# Reading a minibinder's interface with a GyrI-like protein

The starting design is a helical minibinder of 85 residues that lays its second helix across a GyrI-like domain-containing protein.

Target: MALAFSEPRIVSRGPYRVVGAWCAYDGDDEGPGWDGAYQALLPRLCTISGRCDDLMLGFLYRPSKDDPVAPVGMRACFVGVEVAASAAMPEKLAETRFSGGDYVLVDCIGDTPEEAAEGVGQAIDMLTEWMPANGYREGDACFAASQVGAPKPPWIETVYIKLERA

Starting binder: MSEEEYEETIEYLSENMTNRGRFILLQVVEKILEKYLPSNEEIIEKHEEMAKMNLREIVEKLAEVSGKSKEEIGEIVDLHLGKKR

Predicted structure:
Amino acid sequence: MALAFSEPRIVSRGPYRVVGAWCAYDGDDEGPGWDGAYQALLPRLCTISGRCDDLMLGFLYRPSKDDPVAPVGMRACFVGVEVAASAAMPEKLAETRFSGGDYVLVDCIGDTPEEAAEGVGQAIDMLTEWMPANGYREGDACFAASQVGAPKPPWIETVYIKLERA
Amino acid sequence: MSEEEYEETIEYLSENMTNRGRFILLQVVEKILEKYLPSNEEIIEKHEEMAKMNLREIVEKLAEVSGKSKEEIGEIVDLHLGKKR
Repeated sequence: MALAFSEPRIVSRGPYRVVGAWCAYDGDDEGPGWDGAYQALLPRLCTISGRCDDLMLGFLYRPSKDDPVAPVGMRACFVGVEVAASAAMPEKLAETRFSGGDYVLVDCIGDTPEEAAEGVGQAIDMLTEWMPANGYREGDACFAASQVGAPKPPWIETVYIKLERA
Repeated sequence: MSEEEYEETIEYLSENMTNRGRFILLQVVEKILEKYLPSNEEIIEKHEEMAKMNLREIVEKLAEVSGKSKEEIGEIVDLHLGKKR
């Protein structure tokens, strides 16, 4: 197994505007939520103008009052891409926003995109211990960004968590 | 890659396609279409059409658009998907 992790690092980022799609799921199995979110996003991906980069962002999501409404109390998976603040909003997609400021990052590094992605939970666990040890708490964002635009190893999934002072 | 290698590769990738793989594939589609189609409208229309296709159909269509062989496109797609085997 070649899954490896970078040291946590603090960078100034955002604010984020993320355009993408979501799908609710029931119970403890996120799989159907991810499948549905990708299914909604992928046919419309090239309609998203103003994309900031080639990263795919994923996170657990609670639809706001301004989005198509999921049943109350259900959780959702959201996949999307960062866009410029001025970008047009495509039909049948959703957006979410995260505040700007300090983020902590950990790279999950693998031999395949899927192996790198399998590290996300462990990276979040690492950061959950790291943040209070360093005087921080989690703010309004916790997402993973997949490097999908470059045809070369290593494959990297980066976890981003917005920092606030504890 | 040979014709035999191509067939094996397409079957393997199709059987092991993940959500991330599909996302990567459609990004590759977009980048290739941008090289060969003259306008944004044509790129979007073709991409939306291809987003409904399976891997083999996508590779064949990209070969048609680019003038490259299906074996060349298959190698590009295989590289981007990063599958271990």

On that helix, binder F23 rests against target Y38, L42, L45, M56 and V148, surrounded by polar links such as binder N19 to target D35. Helix 3 touches target P43 and C46, while helix 5 meets target P151.

All structures and binding effects here are computed rather than measured, and could be mistaken. Each candidate alters the binder and is compared with the baseline, the best design so far.

## N to S at position 19, F to Y at position 23

Problem: How does helix 2 fare with one shorter side chain and one added hydroxyl?

Solution: The pair is predicted to destabilize the complex greatly. In the baseline, binder N19 hydrogen-bonds to target D35 and F23 occupies a hydrophobic patch. The candidate has no reliable pose, so the cause stays open.

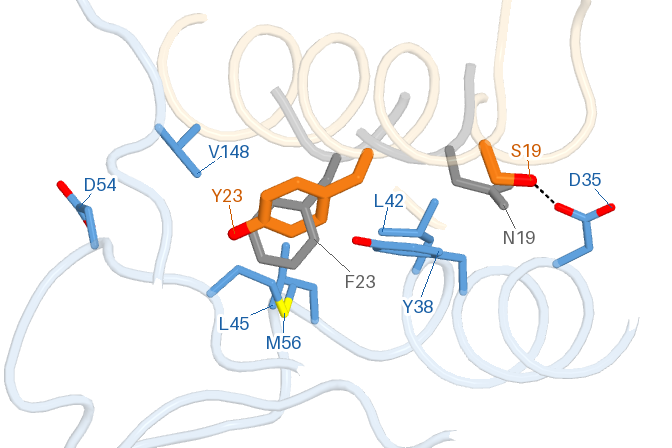
Positions 19 (N to S) and 23 (F to Y) near target D35, Y38 and L42, with old side chains gray, new ones orange and target residues blue. Throughout, dashed lines are the polar contacts of just the one model drawn; a bond that most other predictions lack is treated as absent in the text.

## E to R at position 48, L to M at 79, H to W at 80

Problem: What follows from a charge reversal in helix 3 and reshaped side chains in helix 5?

Solution: The set is computed to be strongly unfavorable. Binder L79 and H80 originally lie against target P151, while E48 only grazes the target. Tryptophan might be too bulky here, but no dependable structure emerges to check.

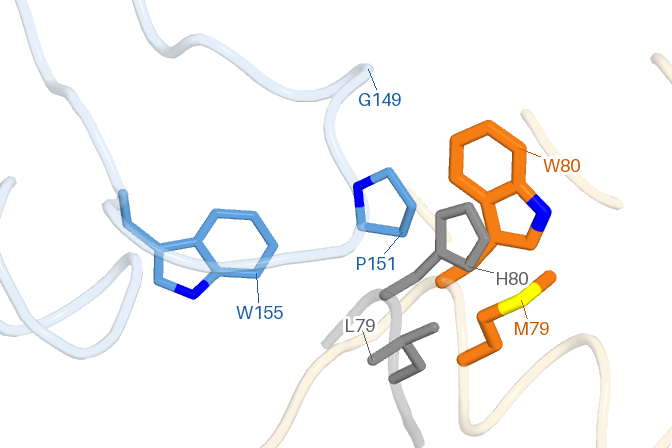
Positions 79 (L to M) and 80 (H to W) near target P151 and W155.

## T to N at position 18, R to Y at 20, E to W at 30

Problem: Can aromatic rings replace two charges on helix 2, alongside a loop substitution?

Solution: A large destabilization is predicted. Binder T18 normally hydrogen-bonds to target E114, while R20 and E30 form salt bridges with target E157 and R51. Neutral rings cannot keep those bridges, though the uncertain pose prevents assigning blame.

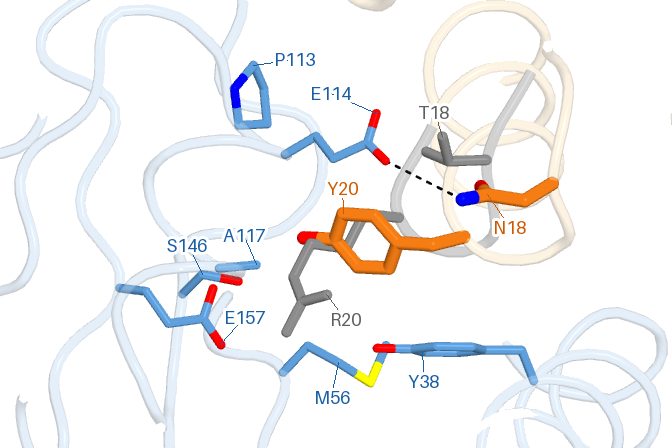
Positions 18 (T to N) and 20 (R to Y) near target E114 and E157.

## R to F at position 20, G to S at position 82

Problem: What about phenylalanine in helix 2 and serine in the tail?

Solution: This is computed to be unfavorable. Binder F20 lies against target S146, Q147 and V148, giving up arginine's hydrogen bond to S146 and salt bridge to E157. Binder T18 also loses its hydrogen bond, and S82 hardly reaches the target. The new packing apparently fails to repay these losses.

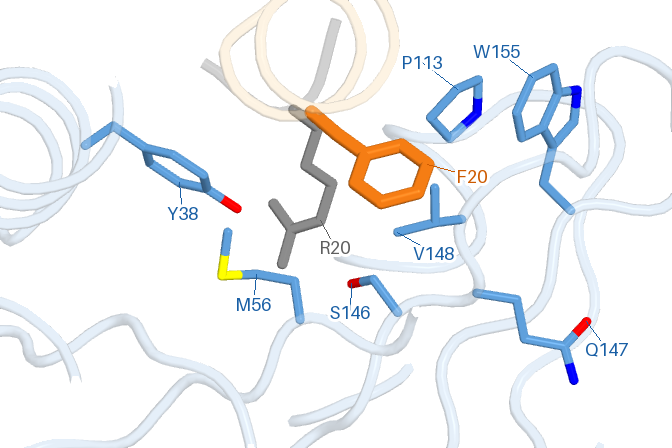
Position 20 (R to F) near target S146, Q147 and V148.

## T to I at position 18, G to A at position 21

Problem: How do nonpolar additions near the start of helix 2 fare?

Solution: They are predicted to destabilize the complex severely, and no trustworthy pose results. Isoleucine lacks the hydroxyl with which binder T18 can bond to target E114, and alanine adds a methyl where G21 skims that residue. Either could matter.

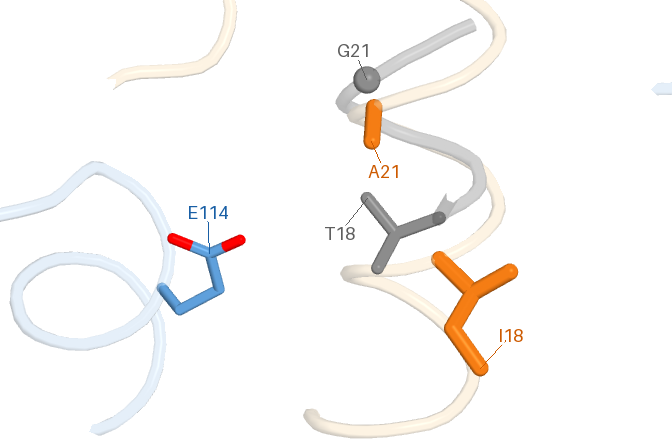
Positions 18 (T to I) and 21 (G to A) near target E114.

## R to M at position 20, E to R at 48, K to P at 83

Problem: What happens when helix 2 and the tail lose positive charges and helix 3 gains one?

Solution: The computed effect is strongly unfavorable. Methionine and proline cannot form the salt bridges that binder R20 and K83 make with target E157 and E114. That is a plausible cost, but the candidate's placement is unresolved.

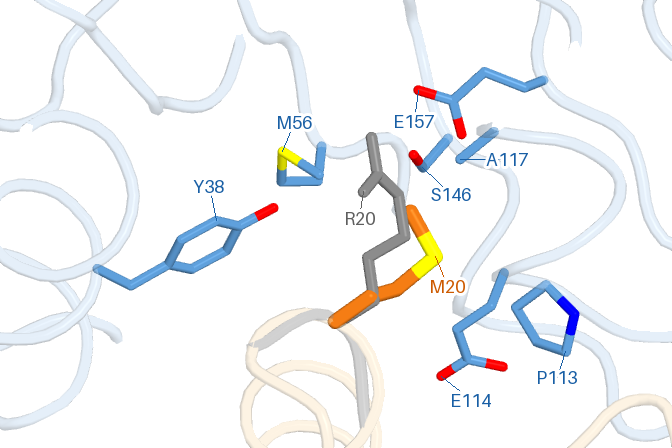
Position 20 (R to M), overlaid on the baseline pose near target A117 and E157.

## F to Y at position 23, H to F at 47, H to Y at 80

Problem: Do these aromatic exchanges suit helices 2, 3 and 5?

Solution: Together they are predicted to stabilize the complex greatly, and all three enter the baseline. Binder Y23 keeps most of phenylalanine's packing and adds a hydrogen bond to the target D54 backbone. Binder F47 extends histidine's contact with target C46 to P43 and L45, a good match for a nonpolar ring, while Y80 stays against target P151. The credit cannot be divided, but tyrosine at 23 is evidently tolerated in this company.

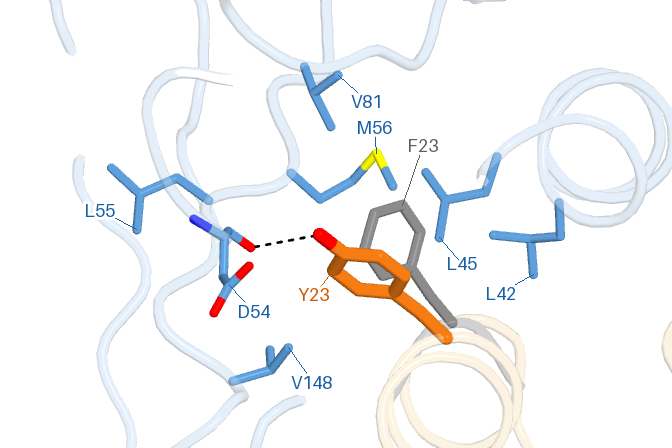
Position 23 (F to Y) near target L42, L45, D54 and M56.

## E to Y at position 30, E to N at position 48

Problem: Can helices 2 and 3 each give up a glutamate?

Solution: Here the change is computed to be strongly unfavorable. Binder Y30 trades the salt bridge with target R51 for packing on L45 and a bond to the C46 backbone, while N48 remains peripheral. The binder shifts and its N19 leaves target D35 and Y38, which may outweigh the local gains.

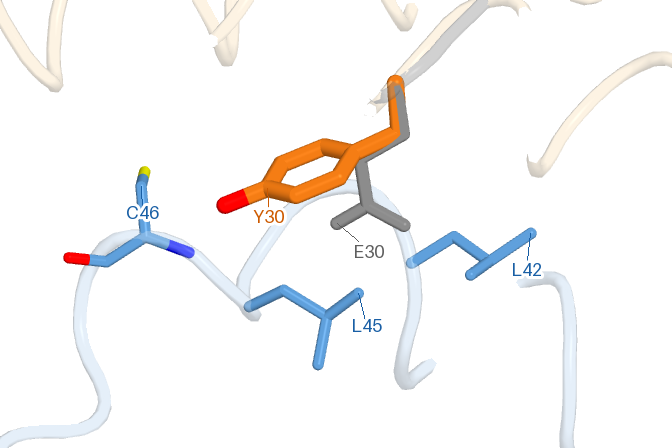
Position 30 (E to Y) near target L42, L45 and C46.

## E to W at position 30, I to A at position 44

Problem: What if helix 2 gains bulk while helix 3 sheds some?

Solution: The prediction is a large destabilization. Both positions leave target C46, with binder W30 moving to target L42 and P43, and A44 to P43. The target R51 salt bridge disappears, as do hydrogen bonds from binder R20 and Y23, suggesting a poorer seating overall.

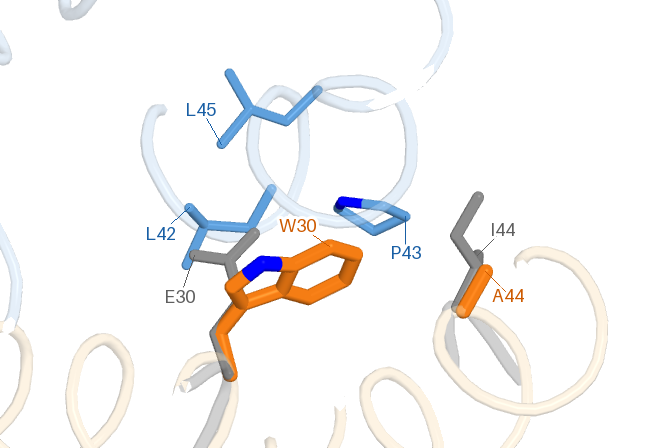
Positions 30 (E to W) and 44 (I to A) near target L42 and P43.

## T to H at position 18, R to H at position 20

Problem: How do two histidines fare where helix 2 begins?

Solution: They are computed to be roughly neutral, and the baseline stays. Binder H18 touches target E114 without threonine's hydrogen bond, and H20 lies against target P113, E114 and A117 without arginine's salt bridge. The pose shifts, bringing binder Y23 to target W34 and D35, perhaps in compensation. Neither lost polar link appears indispensable.

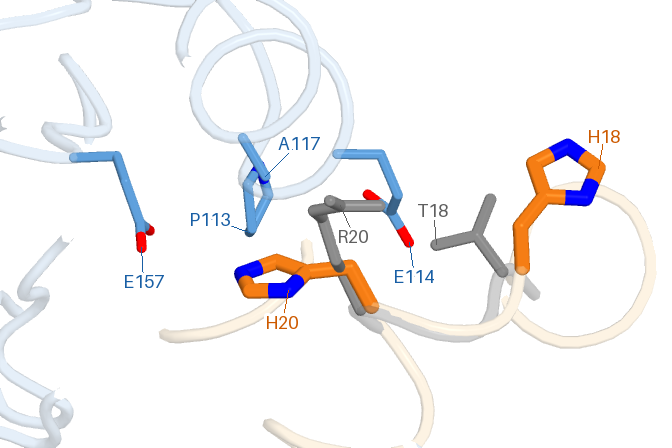
Positions 18 (T to H) and 20 (R to H) near target P113, E114 and A117.

## N to R at position 19, Y to K at position 80

Problem: What do long, positive side chains do in helices 2 and 5?

Solution: The pair is predicted to stabilize the complex and is carried forward. Binder R19 replaces asparagine's hydrogen bond to target D35 with a salt bridge and reaches the target G31 backbone. Binder K80 exchanges packing on target P151 for a bond to the A150 backbone. In the shifted pose, binder Y23 leaves target L42 and L45 for W34 and D35. Reach and charge plausibly suit these oxygen-rich partners.

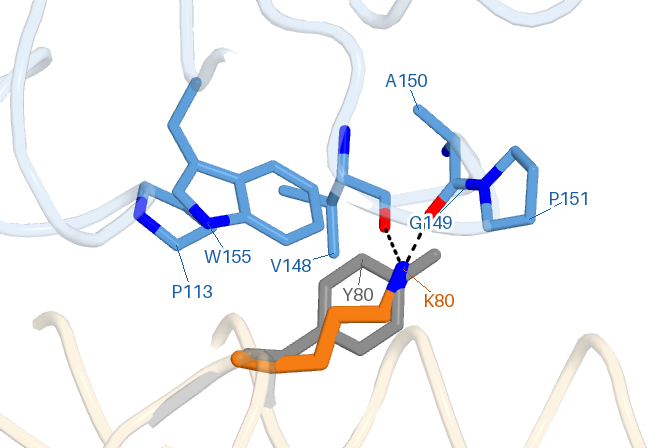
Position 80 (Y to K) near target G149, A150 and P151.

## R to S at position 19, K to Y at position 80

Problem: Can hydroxyl groups serve at those same positions?

Solution: This is computed to be highly unfavorable. Binder S19 hydrogen-bonds to target D35 but offers no charge and misses G31. Binder Y80 touches target G149 without lysine's backbone bond. The result supports the basic pair without separating their contributions.

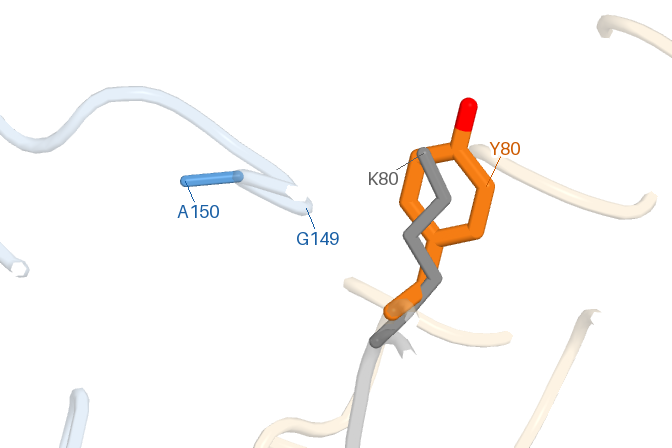
Position 80 (K to Y) near target G149 and A150.

## F to V at position 47, E to V at 48, K to I at 84

Problem: How do branched, nonpolar residues fare in helix 3 and the tail?

Solution: They are predicted to destabilize the complex sharply, leaving no credible pose. In the baseline, binder F47 covers target L42 and P43, E48 touches P43, and K84 is marginal. Valine is smaller and a poor helix former, so packing or helix stability might suffer.

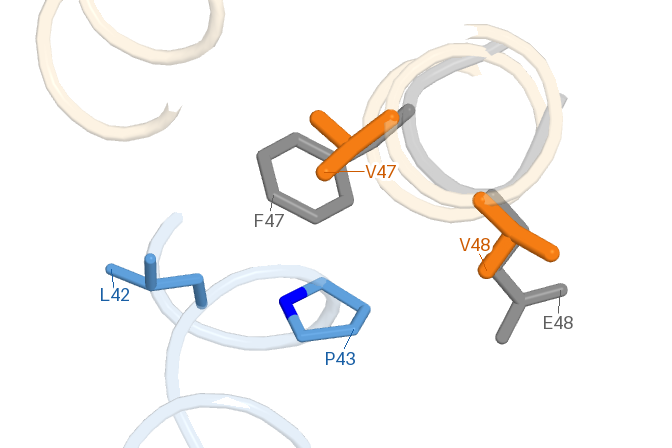
Positions 47 (F to V) and 48 (E to V), overlaid on the baseline pose near target L42 and P43.

## R to Q at position 19, L to I at position 26

Problem: What do a neutral amide and a leucine isomer do to helix 2?

Solution: The computed result is very unfavorable. Binder Q19 rests on target Y38, losing arginine's links to G31 and D35. Binder I26 meets target L42 more closely, but the pose moves and binder Y23 leaves target W34. Losing the charged anchor is a likely contributor.

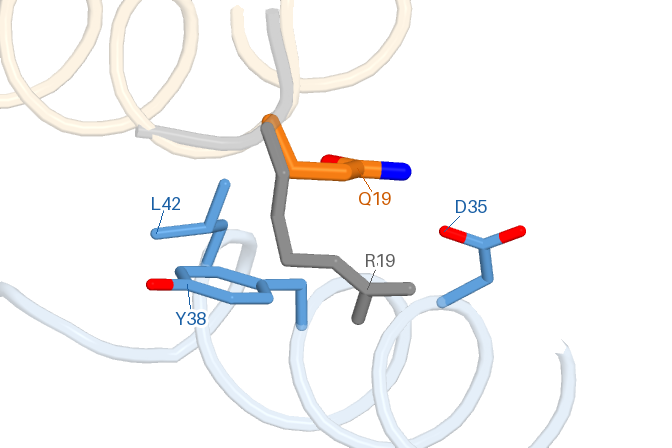
Position 19 (R to Q) near target D35 and Y38.

## Y to R at position 23, E to Y at position 30

Problem: What if helix 2 swaps a ring for a charge, and a charge for a ring?

Solution: This is computed to be favorable, and both substitutions join the baseline. Binder R23 keeps tyrosine's packing on target W34 and Y38, while a salt bridge replaces its hydrogen bonds to D35. Binder Y30 retains glutamate's bond to the target C46 backbone and spreads over L42, P43, L45 and C46. Its earlier poor showing may reflect context, since this time binder E30 has no salt bridge to surrender.

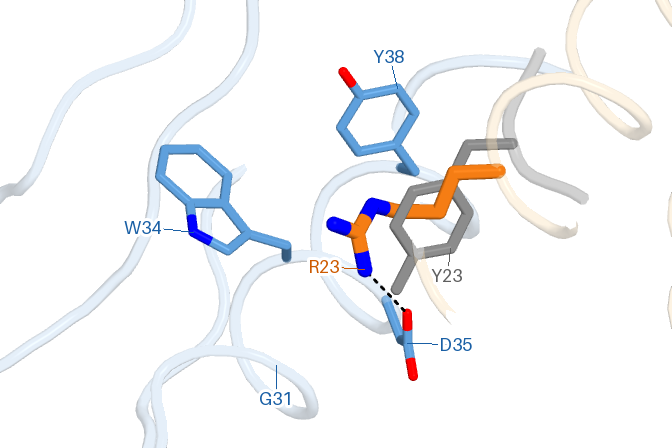
Position 23 (Y to R) near target W34, D35 and Y38.

## E to Y at position 48, S to E at position 69

Problem: What comes of a ring in helix 3 and an acid in a loop?

Solution: Stability is predicted to be about unchanged, so the baseline stands. Binder Y48 trades glutamate's salt bridge with target R44 for packing on P43, perhaps an even exchange. Position 69 has no lasting target contact in either form.

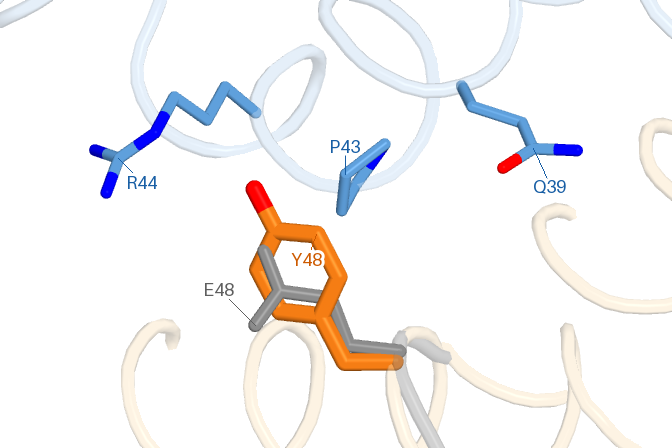
Position 48 (E to Y) near target P43 and R44.

## R to H at position 19, R to E at position 23

Problem: Can histidine and glutamate replace these two arginines on helix 2?

Solution: The exchange is predicted to destabilize the complex. Both salt bridges to target D35 vanish. Binder H19 manages a hydrogen bond there, but E23 brings a like charge close and loses contact with target W34. Repulsion probably contributes, even though binder R20 regains its bridge to target E157.

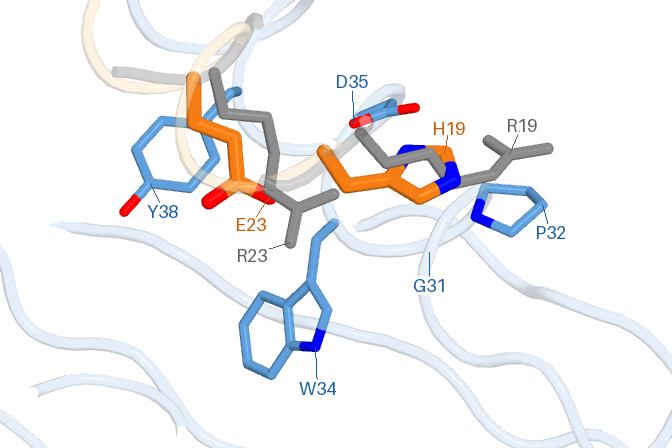
Positions 19 (R to H) and 23 (R to E) near target W34, D35 and Y38.

## Q to Y at position 27, I to M at 43, E to K at 48

Problem: How does a ring in helix 2 combine with methionine and lysine in helix 3?

Solution: The combination is computed to be strongly unfavorable. Binder Y27 gains packing on target M56 and V148 but loses glutamine's bond to the G149 backbone. Binder M43 keeps its contact with target C46, while K48 cannot pair with target R44 as glutamate does. Binder Y30 also slips off target L42 and P43, so the new contacts may come at the expense of better ones.

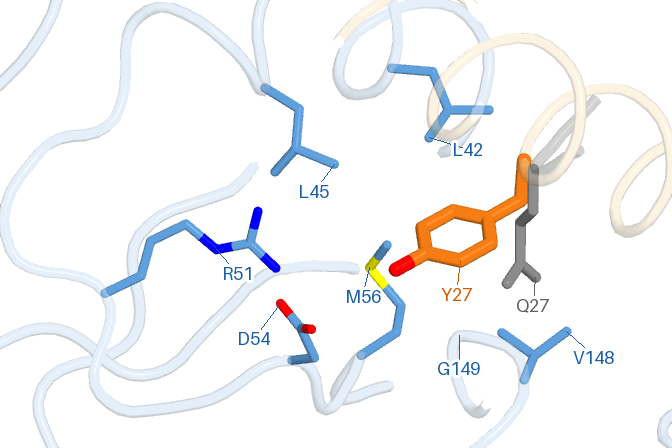
Position 27 (Q to Y) near target M56, V148 and G149.

## What the target asks of a binder

The best design carries R19, R23, Y30, F47 and K80. It is predicted to be far more favorable than the start, with a confidently modelled interface.

Final binder: MSEEEYEETIEYLSENMTRRGRRILLQVVYKILEKYLPSNEEIIEKFEEMAKMNLREIVEKLAEVSGKSKEEIGEIVDLKLGKKR

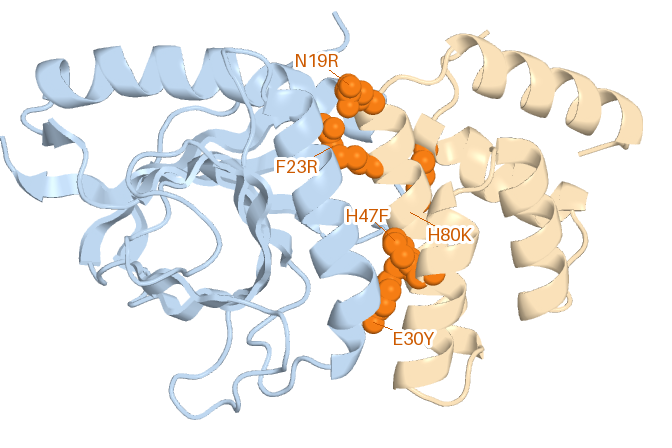
The final complex, with the target pale blue, the binder pale orange and side chains that differ from the start as orange spheres.

The predictions favor long, positive side chains at binder positions 19 and 23, pairing with target D35 and packing on the helix around it. They favor aromatic rings at 30 and 47 over target L42 and P43, with the tyrosine at 30 also bonding to the C46 backbone. At 80 they favor lysine, which reaches the target G149 and A150 backbone while lying against P151 and W155. Binder T18, R20 and Q27 support this arrangement, although histidines at 18 and 20 are tolerated in an earlier baseline.

Since the substitutions come in groups, the cautions are inferences. The predictions weigh against serine or glutamine at 19, an acid at 23, tryptophan at 30, valine at 47 and a positive charge at 48. They also weigh against trading polar anchors for packing that unseats the neighbors, so each side chain is best judged in the pose its companions create.